# Design review: a minibinder for a Bosea helix-turn-helix regulator

The starting design is a 77-residue minibinder that lays two helices against a helix-turn-helix transcriptional regulator from an unclassified Bosea.

Target sequence: MSEDLRPERLLKLGEVCHKTSCGSTFIYAEMRKERFPKSIKLAEKCVRWRESEIDAWILLRQEETRASAGGQ

Starting design: SSPRERRLAIAIVRVIRRMVRGGAASLEQYKRILSRMRRAMPRELGRRFLEAARRARSPEEFLRGVERALDEWLRAQ

Structure prediction before any mutation:
Amino acid sequence: MSEDLRPERLLKLGEVCHKTSCGSTFIYAEMRKERFPKSIKLAEKCVRWRESEIDAWILLRQEETRASAGGQ
Amino acid sequence: SSPRERRLAIAIVRVIRRMVRGGAASLEQYKRILSRMRRAMPRELGRRFLEAARRARSPEEFLRGVERALDEWLRAQ
Repeated sequence: MSEDLRPERLLKLGEVCHKTSCGSTFIYAEMRKERFPKSIKLAEKCVRWRESEIDAWILLRQEETRASAGGQ
Repeated sequence: SSPRERRLAIAIVRVIRRMVRGGAASLEQYKRILSRMRRAMPRELGRRFLEAARRARSPEEFLRGVERALDEWLRAQ
């Protein structure tokens, strides 16, 4: 089946760090600033992020960086 | 559109909503971001998002515009 048919994945913190190439300290700092996707608390010690929202954040962040650099 | 495209479109608006509510960017920054990332979205949706950004007078108005554009686009799928 194509990747377009893949169901939504819920990512653990380690997977988020890997996918964004960012450390957990940075991720939690961005969450406090409301600049990062909201986490989903499935249980008391079980926090996840929707992969689609992480992907969207990467796109928005990457284009923001290019827009700033290209503004010169 | 594919299910993945629809999930991504929904996710983009959810992330924009978070950023607007958190004061993360100015309206001009959203216009630049959307202009540069339109290739990552379905063509029609990217056009509607950019129009919403151009018409908006505030980040909050921009958010409402992209939410409306998403809803209309999803209904057309």

Binder residues L8, V15, I16 and M19 on helix 1, with I33, M37 and A40 on helix 2, cover a nonpolar patch formed by target A56, W57, L59 and L60. Beside it, binder R4 and R14 form salt bridges with target E3 and E53, respectively.

All structures and outcomes here are computed, and none has been confirmed by experiment. Each mutant is made from and compared with the incumbent, the best design so far. Residues belong to the binder unless marked as the target's.

## 1. M19L

With M19L in helix 1, the design is predicted to bind more tightly. Methionine rests against target L60, and leucine keeps that contact while adding target R35. Its branched, less flexible side chain may fit better between the target's helix and loop. This mutant becomes the incumbent.

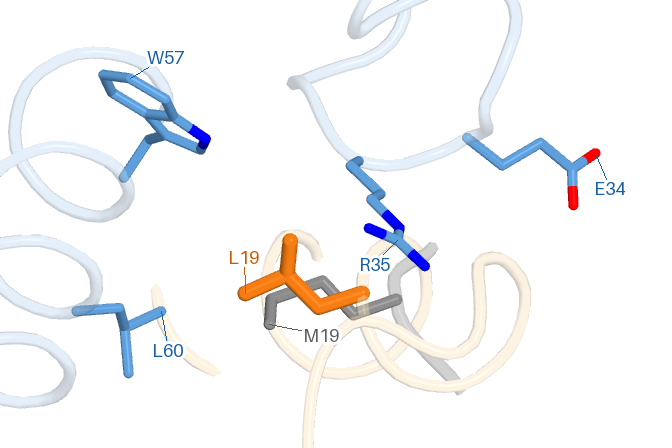
M19L, with the old side chain in gray, the new in orange, and target E34, R35, W57 and L60 in blue. In every panel, a dashed line is a polar contact in that particular model; only those that persist from model to model count as bonds in the text.

## 2. A40H

A40H, in helix 2, is computed to be favorable and is carried forward. Alanine reaches only target L59, whereas histidine also meets target E63 and hydrogen-bonds to it. Nearby, R39 gains a salt bridge to target E63, although I33 loses touch with that glutamate. A longer side chain that can donate a hydrogen bond seems to suit this acidic edge of the patch.

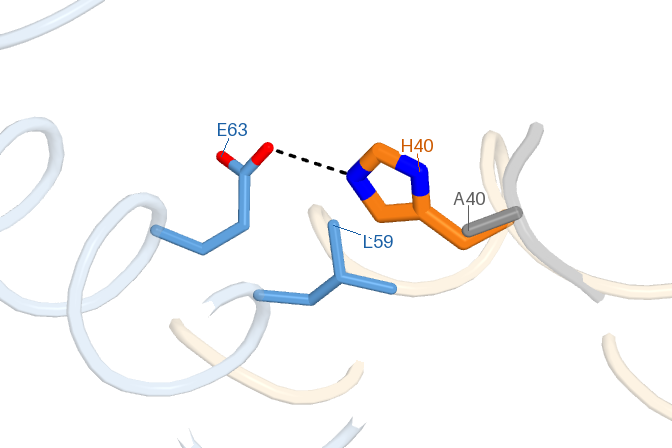
A40H beside target L59 and E63.

## 3. G22Q and A24V

Pairing G22Q at the end of helix 1 with A24V in the following loop is expected to give a far weaker binder. Glutamine presses against target E34, which glycine only grazes, and valine keeps alanine's contact with target R35. Farther away, R7 loses target S52 and V15 loses target E53. Extra bulk at the turn may shift the helix, but neither swap is tested alone.

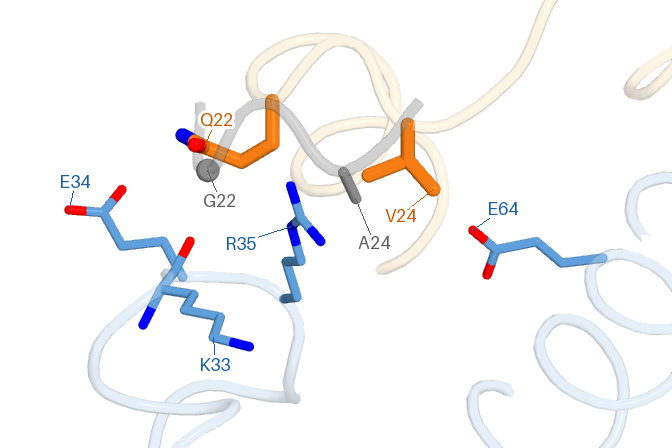
G22Q and A24V with target K33, E34, R35 and E64.

## 4. R36K

The helix 2 swap R36K is computed to be strongly unfavorable. Arginine lies along target E63, R66 and A67 and forms a salt bridge with the glutamate. Lysine touches only target E63, without the bridge. Positive charge alone appears insufficient, perhaps because the site needs arginine's reach and broad guanidinium group.

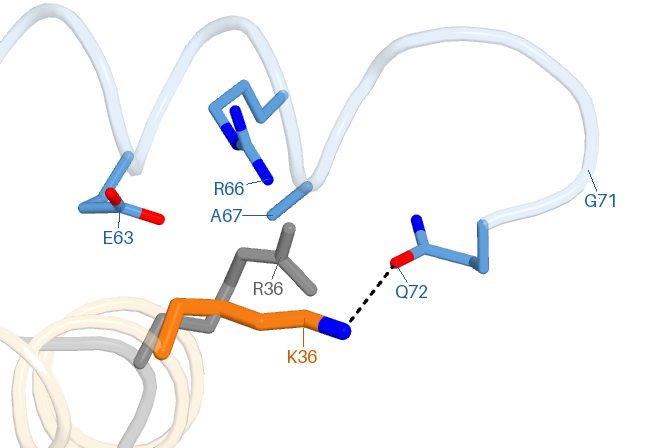
R36K near target E63, R66 and A67.

## 5. V15R and M37W

A mutant carrying V15R in helix 1 and M37W in helix 2 is predicted to bind far more weakly. In the incumbent, V15 contacts target E53, W57 and L60, while M37 contacts target L59, L60 and E63. The mutant cannot be placed reliably, so its contacts are unknown. Either a buried charge or an oversized ring could disrupt this nonpolar center.

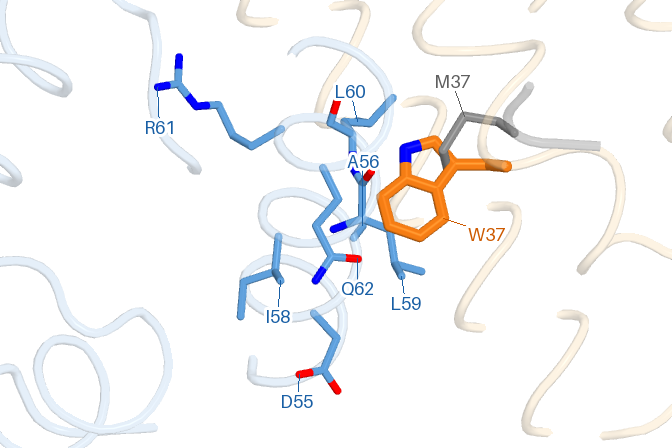
M37W, with the mutant laid onto the incumbent's pose, near target A56, L59 and L60.

## 6. L19F and Q29R

Together, L19F in helix 1 and Q29R in helix 2 leave predicted binding about the same. Phenylalanine retains target R35 and adds target W57. Where glutamine has no consistent partner, R29 hydrogen-bonds to target S68 and the backbone of target E64. The added contacts bring no net gain, and the incumbent stays.

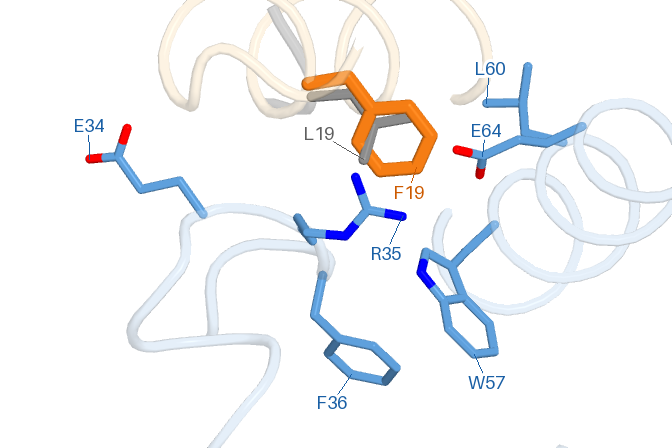
L19F among target R35, F36, W57 and L60.

## 7. L19Y

L19Y, in helix 1, is computed to be roughly neutral and is not kept. Tyrosine touches target R35 and L60, whereas the incumbent's leucine now touches only the former. The G22 backbone gains a hydrogen bond to target E34, but V15 loses target E53 and I16 loses target L60. There seems to be room for a ring, with gains and losses cancelling.

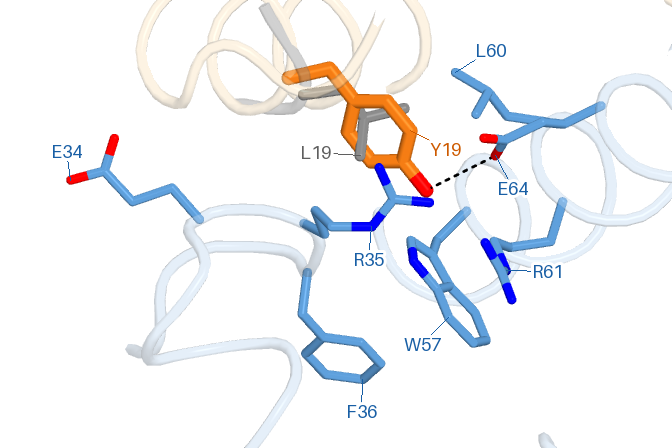
L19Y with target E34, R35, W57 and L60.

## 8. R14S and R36M

A weaker binder is expected from R14S in helix 1 combined with R36M in helix 2. The arginines' salt bridges to target E53 and E63 disappear, and the binder settles in a different orientation. S14 now skims target E63, and M36 sits against target P37, E53 and W57. The bridges may help orient the helices, though this pair cannot separate their roles.

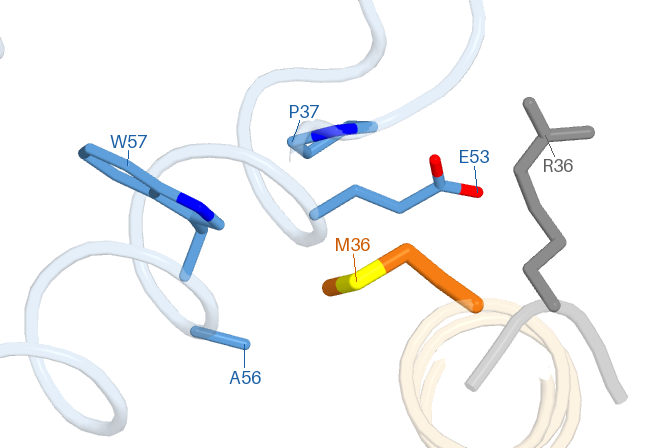
R36M, with the old binder laid onto the new pose, beside target P37, E53, A56 and W57.

## 9. I33W

I33W, in helix 2, is computed to be highly unfavorable. Both side chains contact target E64, so the large ring gains no partner. Meanwhile I16 loses target L60, R7 loses target S52, and R4 approaches the similarly charged target R6. Tryptophan may push the binder out of its close fit.

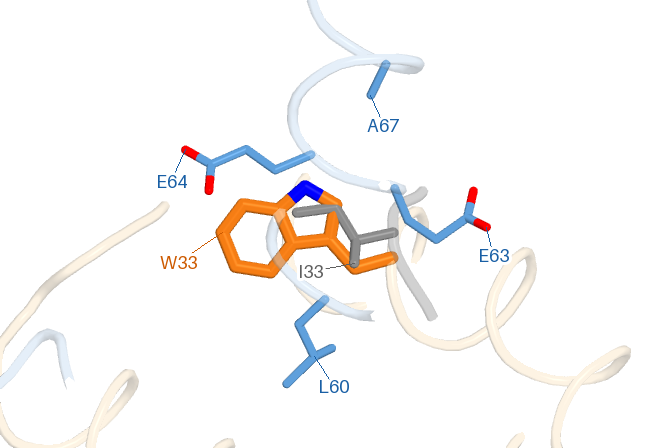
I33W facing target L60, E63, E64 and A67.

## 10. I12T

The helix 1 mutant I12T is predicted to bind much more weakly. Isoleucine sits against target A56, while the smaller, polar threonine scarcely reaches target A56 or L60. H40 also loses its hydrogen bond to target E63, and R36 its contact with target A67. The cost may come from this wider loosening more than from the local change.

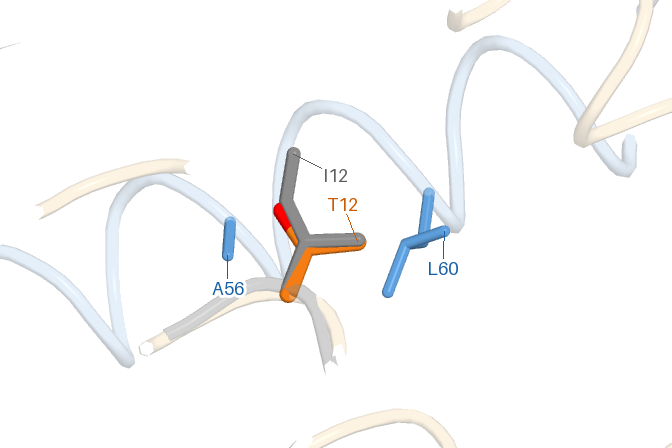
I12T opposite target A56 and L60.

## 11. Q29T

Q29T, in helix 2, is expected to make a weaker binder. Neither glutamine nor threonine engages the target consistently, and the only contact lost is between A24 and target R35. The contacts explain little here, although threonine's low preference for helices could contribute.

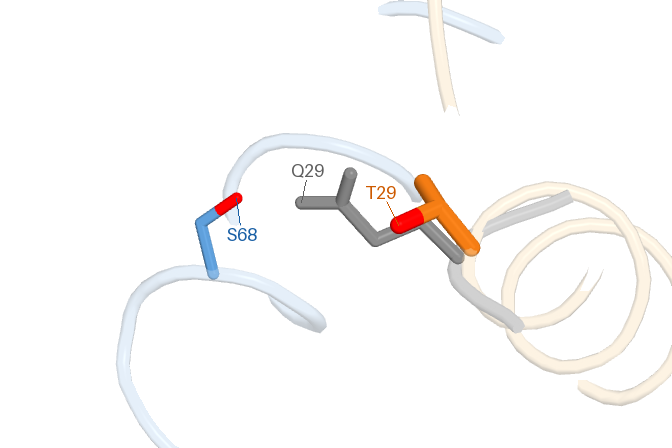
Q29T and target S68.

## 12. R36W

With R36W in helix 2, the design is predicted to bind far more weakly. The salt bridge to target E63 is lost and the binder docks differently, placing tryptophan against target F36, P37, W57 and L60, with a hydrogen bond to the target F36 backbone. As with lysine and the mutant containing methionine, the result suggests that arginine is an anchor here.

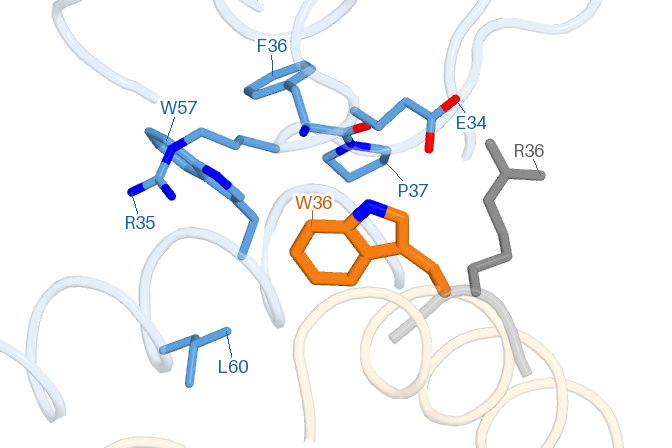
R36W, with the old binder laid onto the new pose, among target F36, P37, W57 and L60.

## 13. A25Y and Q29R

Combining A25Y in the loop with Q29R in helix 2 is expected to give a stronger binder, and both swaps join the incumbent. Neither original residue has a lasting contact with the target. Now Y25 leans on target E64, while R29 forms a salt bridge to it and a hydrogen bond to target S68.

The pair appears to extend the interface along the target helix. Neither swap earns sole credit: Q29R brings no net gain alongside L19F, and A25Y is untested alone.

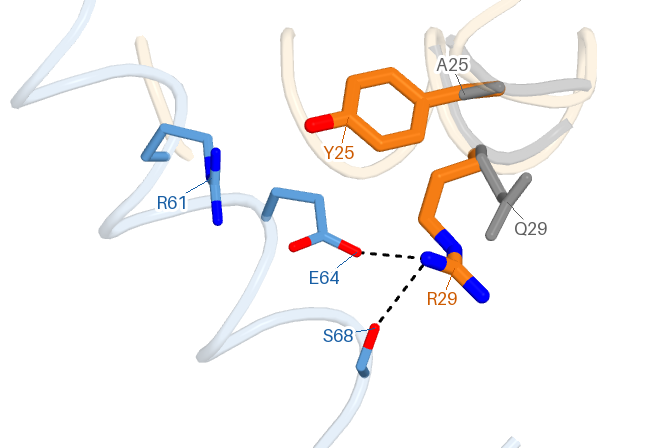
A25Y and Q29R with target R61, E64 and S68.

## 14. I12T

Repeated on the new incumbent, I12T is computed to be about neutral and is not kept. Isoleucine now only brushes target A56 and L60, while threonine contacts the latter, with no losses elsewhere. Given mutant 10, this helix 1 position seems to depend on its background. Y25 and R29 may steady the binder enough to tolerate the swap.

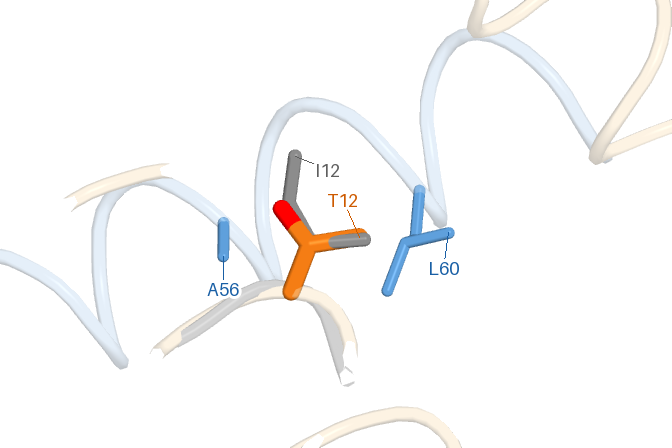
I12T beside target A56 and L60.

## 15. G22E

G22E, at the end of helix 1, is computed to be strongly unfavorable. Glycine's backbone hydrogen bond to target R35 gives way to a contact with target E34, bringing two acidic residues together. R7 loses target S52, and both R14 and V15 lose close contact with target E53. Repulsion may contribute, but similar losses in the mutant with uncharged Q22 suggest bulk matters too.

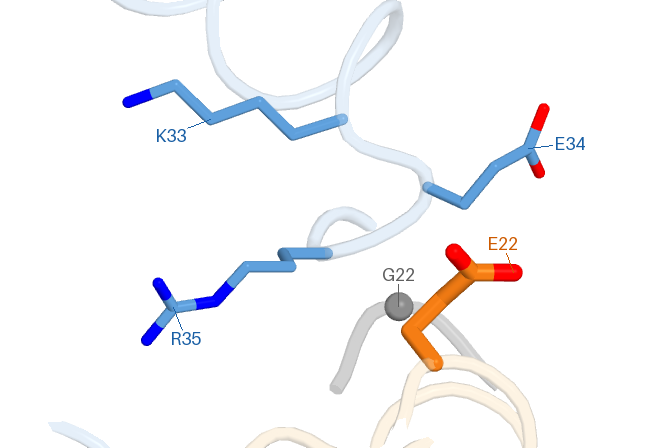
G22E near target K33, E34 and R35.

## 16. G22S and Y25F

The mutant with G22S in helix 1 and Y25F in the loop is predicted to bind more weakly, so the incumbent stands. Serine trades glycine's hydrogen bond to target R35 for one to the backbone of target E34, and R18 loses its salt bridge to that glutamate. Phenylalanine, lacking tyrosine's hydroxyl, no longer holds against target E64. Either swap could be responsible.

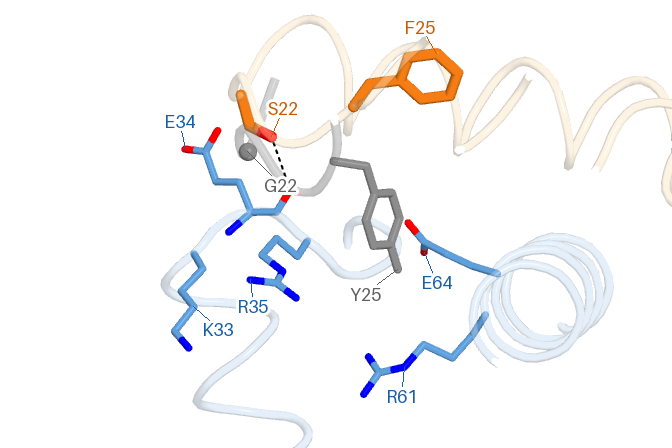
G22S and Y25F with target E34, R35, R61 and E64.

## The final design

The best design is mutant 13, which carries M19L, A25Y, Q29R and A40H. It is predicted to bind far more tightly than the start, with a confidently modelled interface.

Final sequence: SSPRERRLAIAIVRVIRRLVRGGAYSLERYKRILSRMRRHMPRELGRRFLEAARRARSPEEFLRGVERALDEWLRAQ

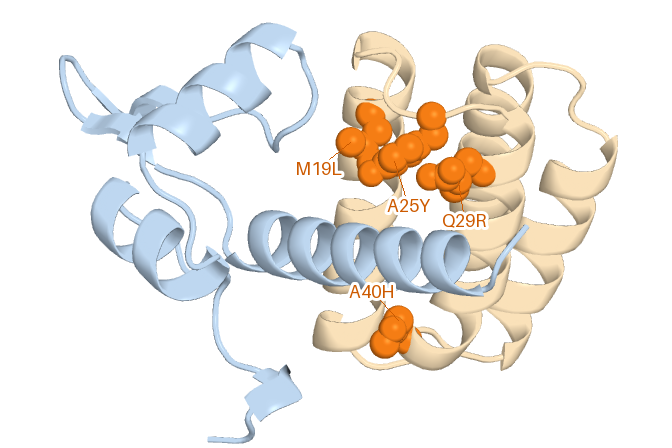
The final complex, with the target in pale blue, the binder in pale orange and side chains that differ from the start as orange spheres.

## What this target wants

The predictions favor a nonpolar center of moderate bulk, with L8, V15, I16 and M37 covering target A56, W57, L59 and L60. Leucine is preferred to methionine at position 19, beside target R35, and aromatic rings there show no advantage.

Around that center, they favor partners for the target's glutamates. R4, R7, R14 and R18 form salt bridges with target E3, E8, E53 and E34, respectively. R36 and H40 hold target E63, while Y25 and R29 together engage target E64.

They argue against replacing R36, even with lysine, and against adding a side chain at G22, since every mutant doing either fares worse. Also disfavored are tryptophan at 33, threonine at 29, and arginine at 15 paired with tryptophan at 37. Isoleucine is the safer choice at 12, where the predicted cost of threonine ranges from negligible to large depending on the rest of the binder.